Client: The target is a fungal N-terminal domain-containing protein from Sordariales, and the sequence may be only one domain of it. The target sequence is: METLEGLGLAANILQFCQAVGSFISQAHEIYRAGPAALGKVNDLRDISKDLHKMLSEMQRQDAQMKERHPTETSQLTLHNECLALLQDLTCSLDQLGLPENPGKRESIMIAFKTRWNRSKIEDLELRIASFRHQLVLGLLVTLR
The starting binder is a nanobody of 112 residues: EVQLVESGGGLVQAGGSLRLSCVASGIDITFNSMAWYRQPPGNERDWVATILSDRTVYADSVKGRFTVSRDNAKNTLYLQMNSLEPEDTATYYCWDYVNPIWGQGTLVTVSS

A model of the two together, with the target as the first chain:
Amino acid sequence: METLEGLGLAANILQFCQAVGSFISQAHEIYRAGPAALGKVNDLRDISKDLHKMLSEMQRQDAQMKERHPTETSQLTLHNECLALLQDLTCSLDQLGLPENPGKRESIMIAFKTRWNRSKIEDLELRIASFRHQLVLGLLVTLR
Amino acid sequence: EVQLVESGGGLVQAGGSLRLSCVASGIDITFNSMAWYRQPPGNERDWVATILSDRTVYADSVKGRFTVSRDNAKNTLYLQMNSLEPEDTATYYCWDYVNPIWGQGTLVTVSS
């Protein structure tokens, strides 16, 4: 039972890493595109929608796990770290006015570049790599 | 079938308070990110606030005056608006990021 729940938790953490990876990839494209970046607002909106869906699912799973397993485990700790990062990322994107502000493309792109400089994107890449590493280690321990 | 229904709008004097409600039906919003938007007369919709499960984020123009909350048992999102100003006059909409639909909105008019 705990092994199947642990695999489900790991699958959600992997999906989280993929969703944030898509954001990172889009952020690099925005910097590469220069003046043409205004066309990327719809892509950021799509990513924001996907991140909010993932946040909803991880919050649901977190509530279920805390009801069944009130003691802490290493995968619960990693899940909570991913959840906190996802909350921070979605909050940052919401403050850009992305979800439903269709007429403000220029101001959205300026705000994006101000909030998400190259250094912050690189830190996020390192953080995601760390989560993937921790996930693999946790799975090896669980599956022994 | 899936609906968000806003209510609680009305006419209020500057400095007053109102509490808006958004009742969801056909979906369970317990774990969904939800938001309030507003559309001033003749302008585009502007973001007001977002509620994640246990965090809220506010537009700078409403910080300290507006509070978002939810009641999961009633499947309802709330917006408590205090210290209202004439610039807060707008039709207020709730928004579900997971099921992106708009309600009909509720009009708030703040007079001087």
How does it sit?

Consultant: Nothing here has been measured: the structures and the effects on binding are all computed. Numbering simply counts along each chain, not by an antibody scheme. In the model, the nanobody lies across helices of the target. From its first binding loop (CDR1), F31 rests against target Q59, R60 and A63 while its backbone hydrogen-bonds to target S56. Its neighbour N32 also hydrogen-bonds to S56, and S33 to target H52. In CDR2, L52 sits against target H52, L55 and C91, R55 forms a salt bridge with target D88, and V57 touches target C91 and Q95. In CDR3, Y97 lies on H52. A change is carried forward only if its variant outranks the current lead, which for now is this design.

Client: Take the CDR1 tip first. What do F31S and N32D do together?

Consultant: The pair ranks far lower than the current lead. F31 supplies a broad greasy contact with target Q59, R60 and A63, and N32 a hydrogen bond to S56. The model can't place S31 or D32 reliably, so their new contacts are unknown. A likely reason is that serine is too small and polar to replace the phenylalanine ring, though this pair can't separate the two changes.

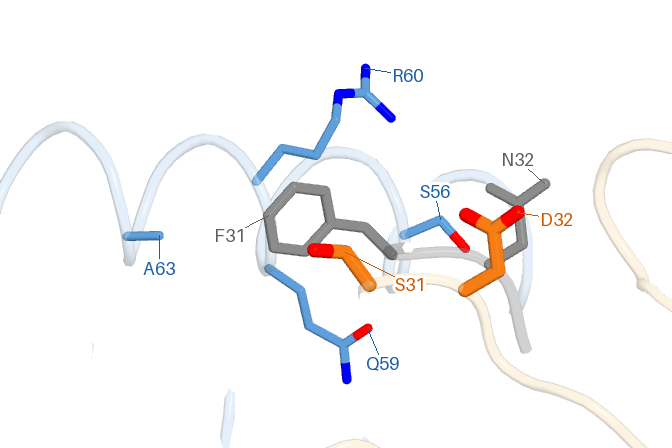
F31S and N32D near target S56, Q59, R60 and A63, with the old side chains gray, the new ones orange and the target's residues blue. Each close-up shows one of several predicted models, with close polar atoms joined by dashes; the discussion ignores those that don't recur across predictions.

Client: Now CDR2, with L52E and R55S in one variant?

Consultant: Predicted binding is weaker. L52 nestles among target H52, L55 and C91, while R55 covers target Q87 and pairs with the acid D88. Neither replacement has a trustworthy position in the model. Glutamate probably suits the greasy L55 poorly, and serine has no charge to offer D88, but the loss can't be divided between them.

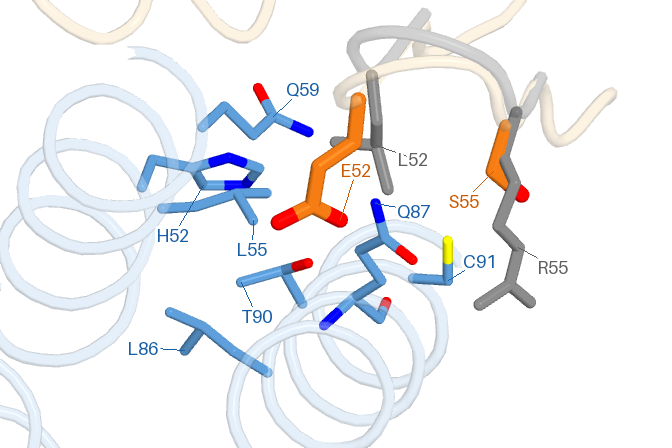
L52E and R55S, laid onto the earlier design's pose, near target residues including L55, Q87 and C91.

Client: V98 is in CDR3, at the edge of the contact. What about V98T?

Consultant: This variant scores below the current lead. V98 only grazes target K53 and S56, whereas T98 hydrogen-bonds to S56, and the binder's Y37 also comes to rest on target P99. On paper that is a gain, so the contacts don't explain the drop.

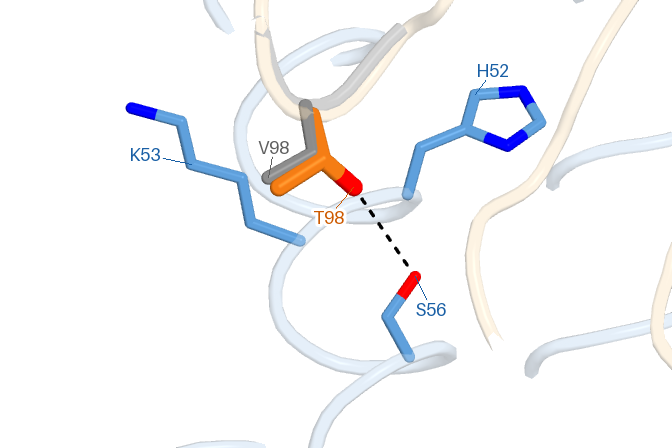
V98T near target H52, K53 and S56.

Client: And S53R in CDR2 combined with Y97F in CDR3?

Consultant: Predicted affinity is about the same, so the current lead stays. S53 hardly meets target Q59; R53 lies along it and forms a salt bridge with target D62. F97 keeps the contact with H52 that Y97 has. The backbone of F31 also gains a hydrogen bond to Q59. As F97 keeps its place without the tyrosine's hydroxyl, that group is probably not essential, although a gain from R53 could be hiding a small cost.

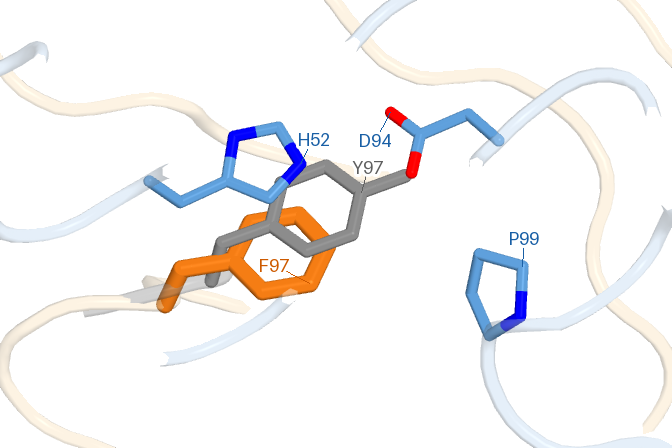
Y97F near target H52, D94 and P99.

Client: Back to CDR1. F31L alone keeps a greasy side chain. How does it fare?

Consultant: It is predicted to diminish binding by a large margin. With nothing else altered, the loss belongs to this position. F31 covers target Q59, R60 and A63, but the model finds no dependable place for L31. Leucine is greasy but not aromatic, so the flat ring itself probably matters here.

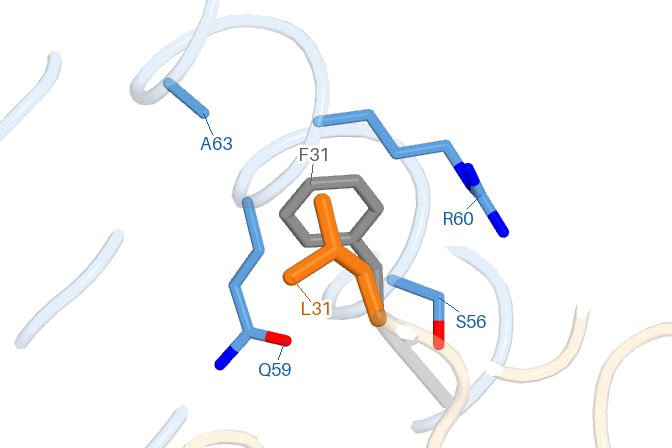
F31L near target S56, Q59, R60 and A63.

Client: What if R55 in CDR2 becomes glycine, R55G?

Consultant: Expected affinity is reduced sharply. R55 lies on target Q87 and holds D88 through a salt bridge. G55 has no side chain to do either, and its own placement is uncertain. Losing the positive charge opposite D88 is the likeliest cause.

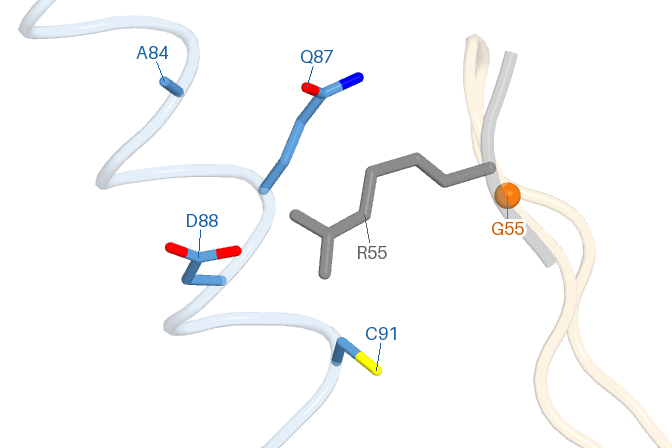
R55G near target A84, Q87, D88 and C91.

Client: Does F31L look different when paired with S33G, also in CDR1?

Consultant: The pair still ranks far below the current lead. F31 loses its ring as before, and S33 loses the side chain that hydrogen-bonds to target H52. The model is unsure where L31 and G33 sit. F31L alone already does severe predicted damage, so this variant says little about S33G.

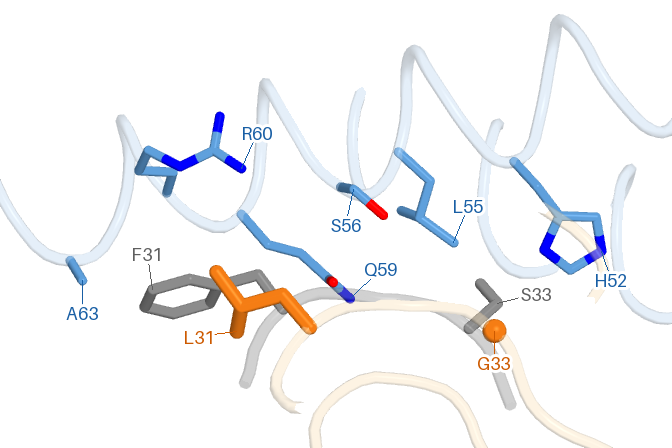
F31L and S33G near target residues including H52, S56, Q59 and R60.

Client: N32D returns, this time with S53G in CDR2 and F31 intact. What happens?

Consultant: Predicted binding is stronger, and both changes are carried forward: the current lead now has D32 and G53. D32 keeps the hydrogen bond to target S56 that N32 makes. G53 only skims target L55, Q59 and Q87, much as S53 skims Q59. Contacts this similar don't explain the gain, nor can it be assigned to either change. It does suggest that D32 is tolerable when F31 is present.

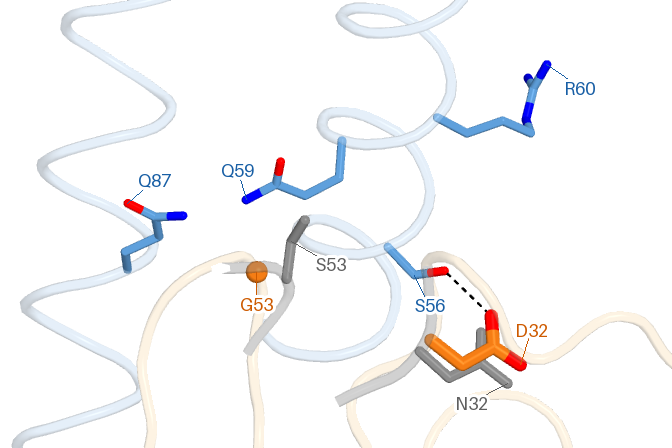
N32D and S53G near target S56, Q59, R60 and Q87.

Client: On that new lead, what does L52Y do in CDR2?

Consultant: It comes out level with the current lead, so L52 remains. L52 touches target H52, L55 and C91; Y52 gives up H52, keeps L55 and C91, and adds Q87. The backbones of F31 and G53 each gain a hydrogen bond to Q59, and the binder's P100 reaches target K49. A large aromatic side chain can apparently cover this greasy patch about as well as leucine.

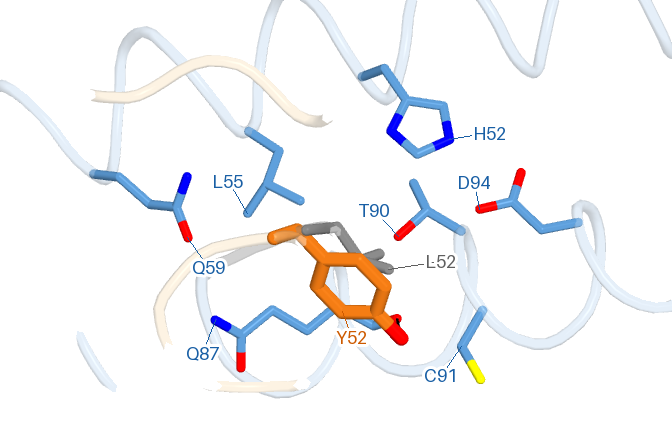
L52Y near target residues including L55, Q87 and C91.

Client: How much does Y97 matter by itself? Take Y97S.

Consultant: Surprisingly little: predicted binding is essentially unchanged, and Y97 stays in the current lead. The much smaller S97 still touches target H52. Elsewhere, the F31 and G53 backbones hydrogen-bond to Q59, and the binder's W95 settles on target P99. Those gains may offset the lost ring.

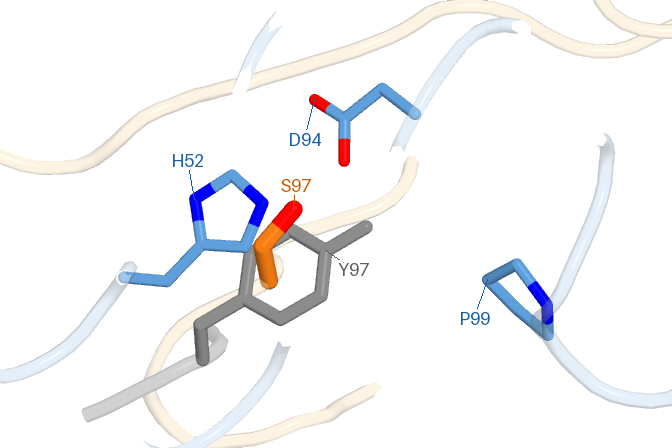
Y97S near target H52, D94 and P99.

Client: R55S was tied to another change earlier. What does it do alone, on the current lead?

Consultant: It scores far below the lead. R55 rests on target Q87 and bridges to D88, whereas S55 keeps no lasting hold on the target. Serine is short and uncharged, so it probably can't stand in for arginine opposite D88. R55G fares just as badly, which fits.

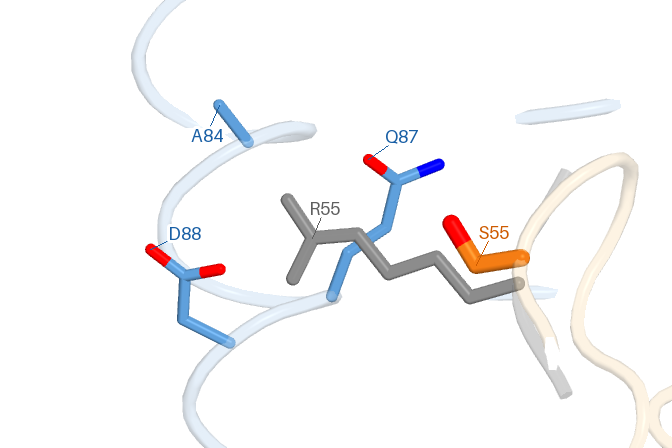
R55S near target A84, Q87 and D88.

Client: Next, L52R in CDR2 with V98L in CDR3?

Consultant: The two together are expected to reduce affinity heavily. L52 sits against target H52, L55 and C91, and V98 only brushes K53 and S56. Neither new side chain is placed with confidence. A charged arginine is probably a poor match for the greasy patch around L55, but V98L may contribute too.

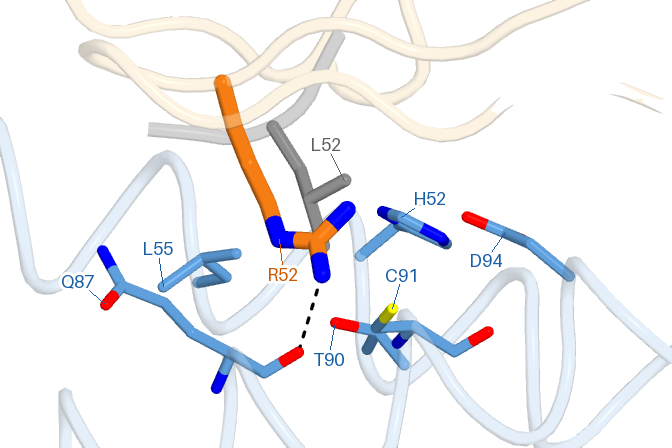
L52R near target residues including H52, L55, C91 and D94.

Client: G53 in CDR2 came in with the current lead. What if it becomes alanine, G53A?

Consultant: This variant ranks lower. G53 just skims target L55, Q59 and Q87, while A53 presses on Q59. More contact doesn't help here; perhaps even one extra methyl group is unwelcome in this lead. That isn't a general rule on size, since the far larger R53 came out level in the starting design, alongside Y97F.

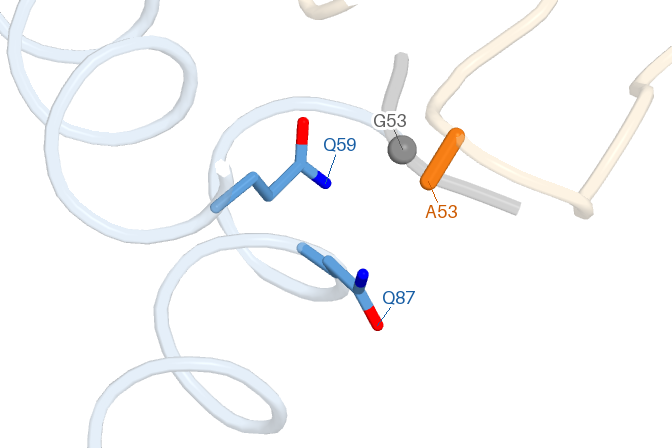
G53A near target Q59 and Q87.

Client: What about F31G in CDR1 with Y97E in CDR3?

Consultant: Predicted binding is far weaker. F31 brings its ring to target Q59, R60 and A63, and Y97 lies on H52; the model can't settle either replacement. Glycine has no side chain to fill the ring's place, which is probably a large part of the loss. What E97 contributes can't be told from this pair.

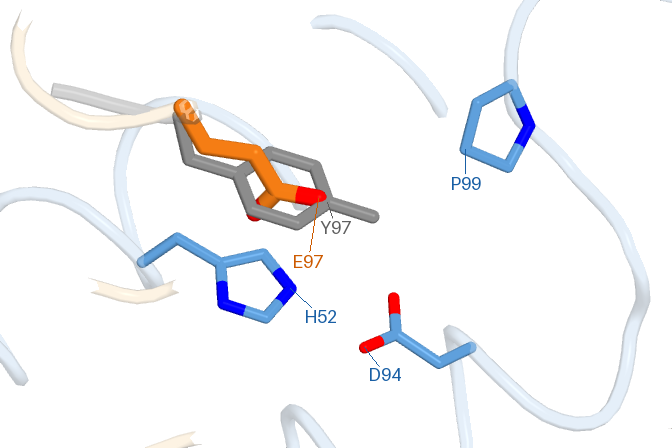
Y97E, laid onto the earlier design's pose, near target H52, D94 and P99.

Client: And V57T in CDR2 with Y97L in CDR3?

Consultant: The variant falls far below the current lead. V57 lies on target C91 and Q95, and the more polar T57 merely grazes them. L97 keeps H52 and adds P99. The weakened contact at 57 may matter, but it looks too modest to explain so large a drop, and the two changes can't be separated.

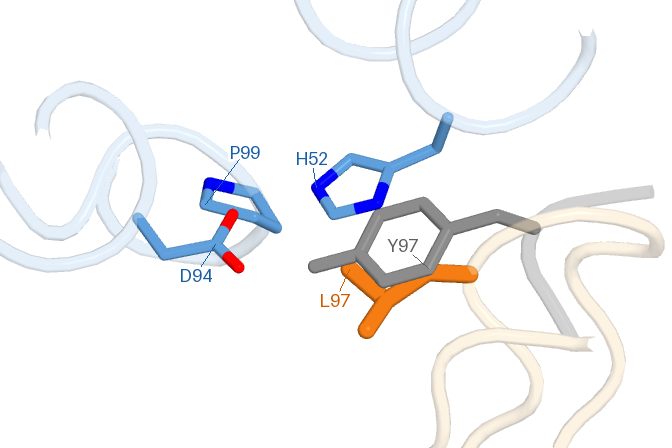
Y97L near target H52, D94 and P99.

Client: Y97Q is polar, like Y97S, but longer. How does it do?

Consultant: It is predicted to weaken binding, even though its contacts look richer. Y97 rests on target H52; Q97 does too, and hydrogen-bonds to both H52 and D94. The F31 and G53 backbones gain bonds to Q59, and W95 meets P99, just as with Y97S, which holds level. So the contacts don't explain the loss, and polarity alone can't be the fault.

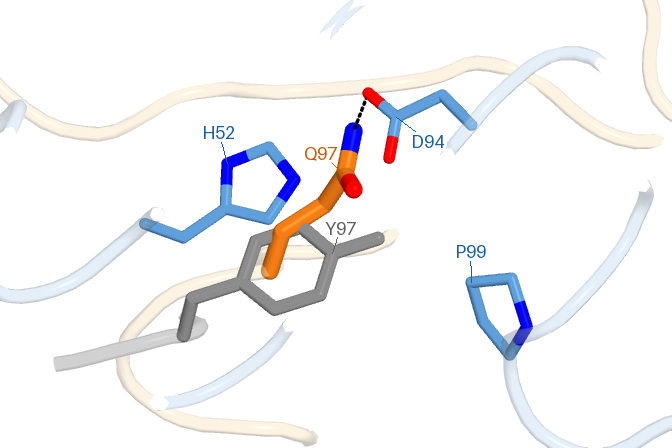
Y97Q near target H52, D94 and P99.

Client: Then two lysines at once, V57K in CDR2 and Y97K in CDR3?

Consultant: This pair also ranks below the current lead. V57 gives up its greasy contact with target C91 and Q95, and K57 forms a salt bridge with D88 instead. K97 still touches H52 and bridges to D94, while W95 gains P99. Two new salt bridges don't rescue the prediction. One possible reason is that K57 turns to an acid R55 already serves, but the pair leaves this open.

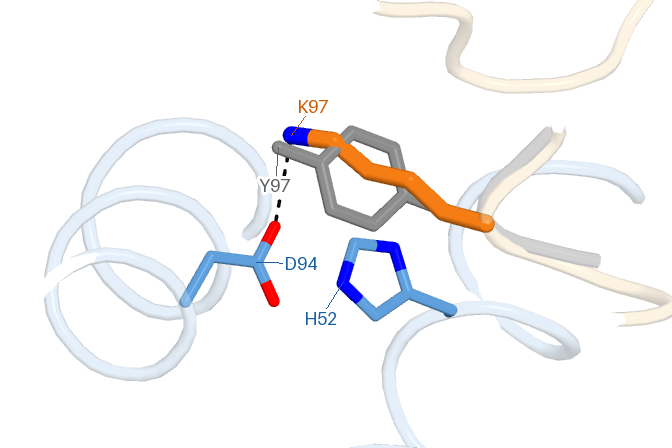
Y97K near target H52 and D94, with the old binder laid onto the new pose.

Client: What if the lysine goes in CDR1 instead, as S33K?

Consultant: Predicted binding is far stronger, and K33 is carried forward. S33 hydrogen-bonds to target H52. K33 still rests on H52, but also hydrogen-bonds to target T90 and forms a salt bridge with D94. The binder shifts in the model: L52 trades C91 for Q59, R55 swaps its salt bridge with D88 for a hydrogen bond to Q87, and W95 gains P99. The likeliest reason is lysine's positive charge meeting the acid D94.

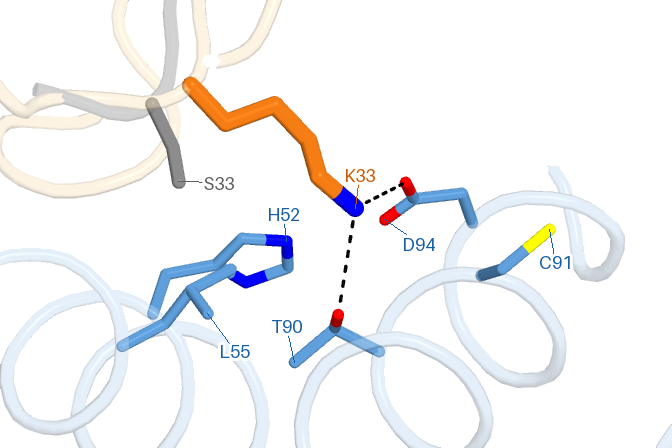
S33K near target H52, L55, T90, C91 and D94.

Client: So which design is the overall best, and how does it sit?

Consultant: It is the one with N32D, S33K and S53G, predicted to bind far better than the start. The final sequence is: EVQLVESGGGLVQAGGSLRLSCVASGIDITFDKMAWYRQPPGNERDWVATILGDRTVYADSVKGRFTVSRDNAKNTLYLQMNSLEPEDTATYYCWDYVNPIWGQGTLVTVSS
The model is confident of this interface. F31 and D32 hold target S56, with F31 also covering Q59, R60 and A63. K33 bridges to D94. W95, Y37 and W102 gather on P99, Y97 touches H52 and D94, and the framework's E44 pairs with target K104.

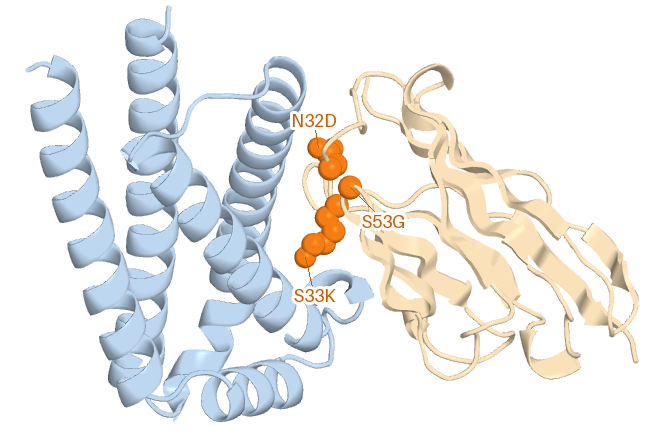
The whole final complex, with the target pale blue, the binder pale orange and the side chains that differ from the start shown as orange spheres.

Client: What, then, does this target want from a binder?

Consultant: The predictions favor an aromatic ring at 31 above all: leucine alone costs a great deal, and every pair that removes F31 does badly. They favor lysine at 33, where a positive charge can reach target D94. At 55 they favor arginine, since glycine and serine each fail alone, though both were tried before the binder shifted and R55 let go of D88.

At 52, a greasy or aromatic side chain suits target L55: leucine and tyrosine score alike, while the variants with glutamate or arginine lose, each alongside another change. Aspartate at 32 and glycine at 53 are favored as a pair, and alanine at 53 is a step down. Valine is the safer choice at 98, where threonine loses alone, and at 57, where the evidence comes only from pairs.

Position 97 is more forgiving. Serine matches tyrosine, but glutamine loses, and leucine, lysine and glutamate appear only in losing pairs. The thing to avoid is counting contacts as proof: V98T and Y97Q both gain hydrogen bonds and still rank lower. A charge helps where it meets a partner without giving up a needed greasy contact, and even that remains a prediction until binding is measured.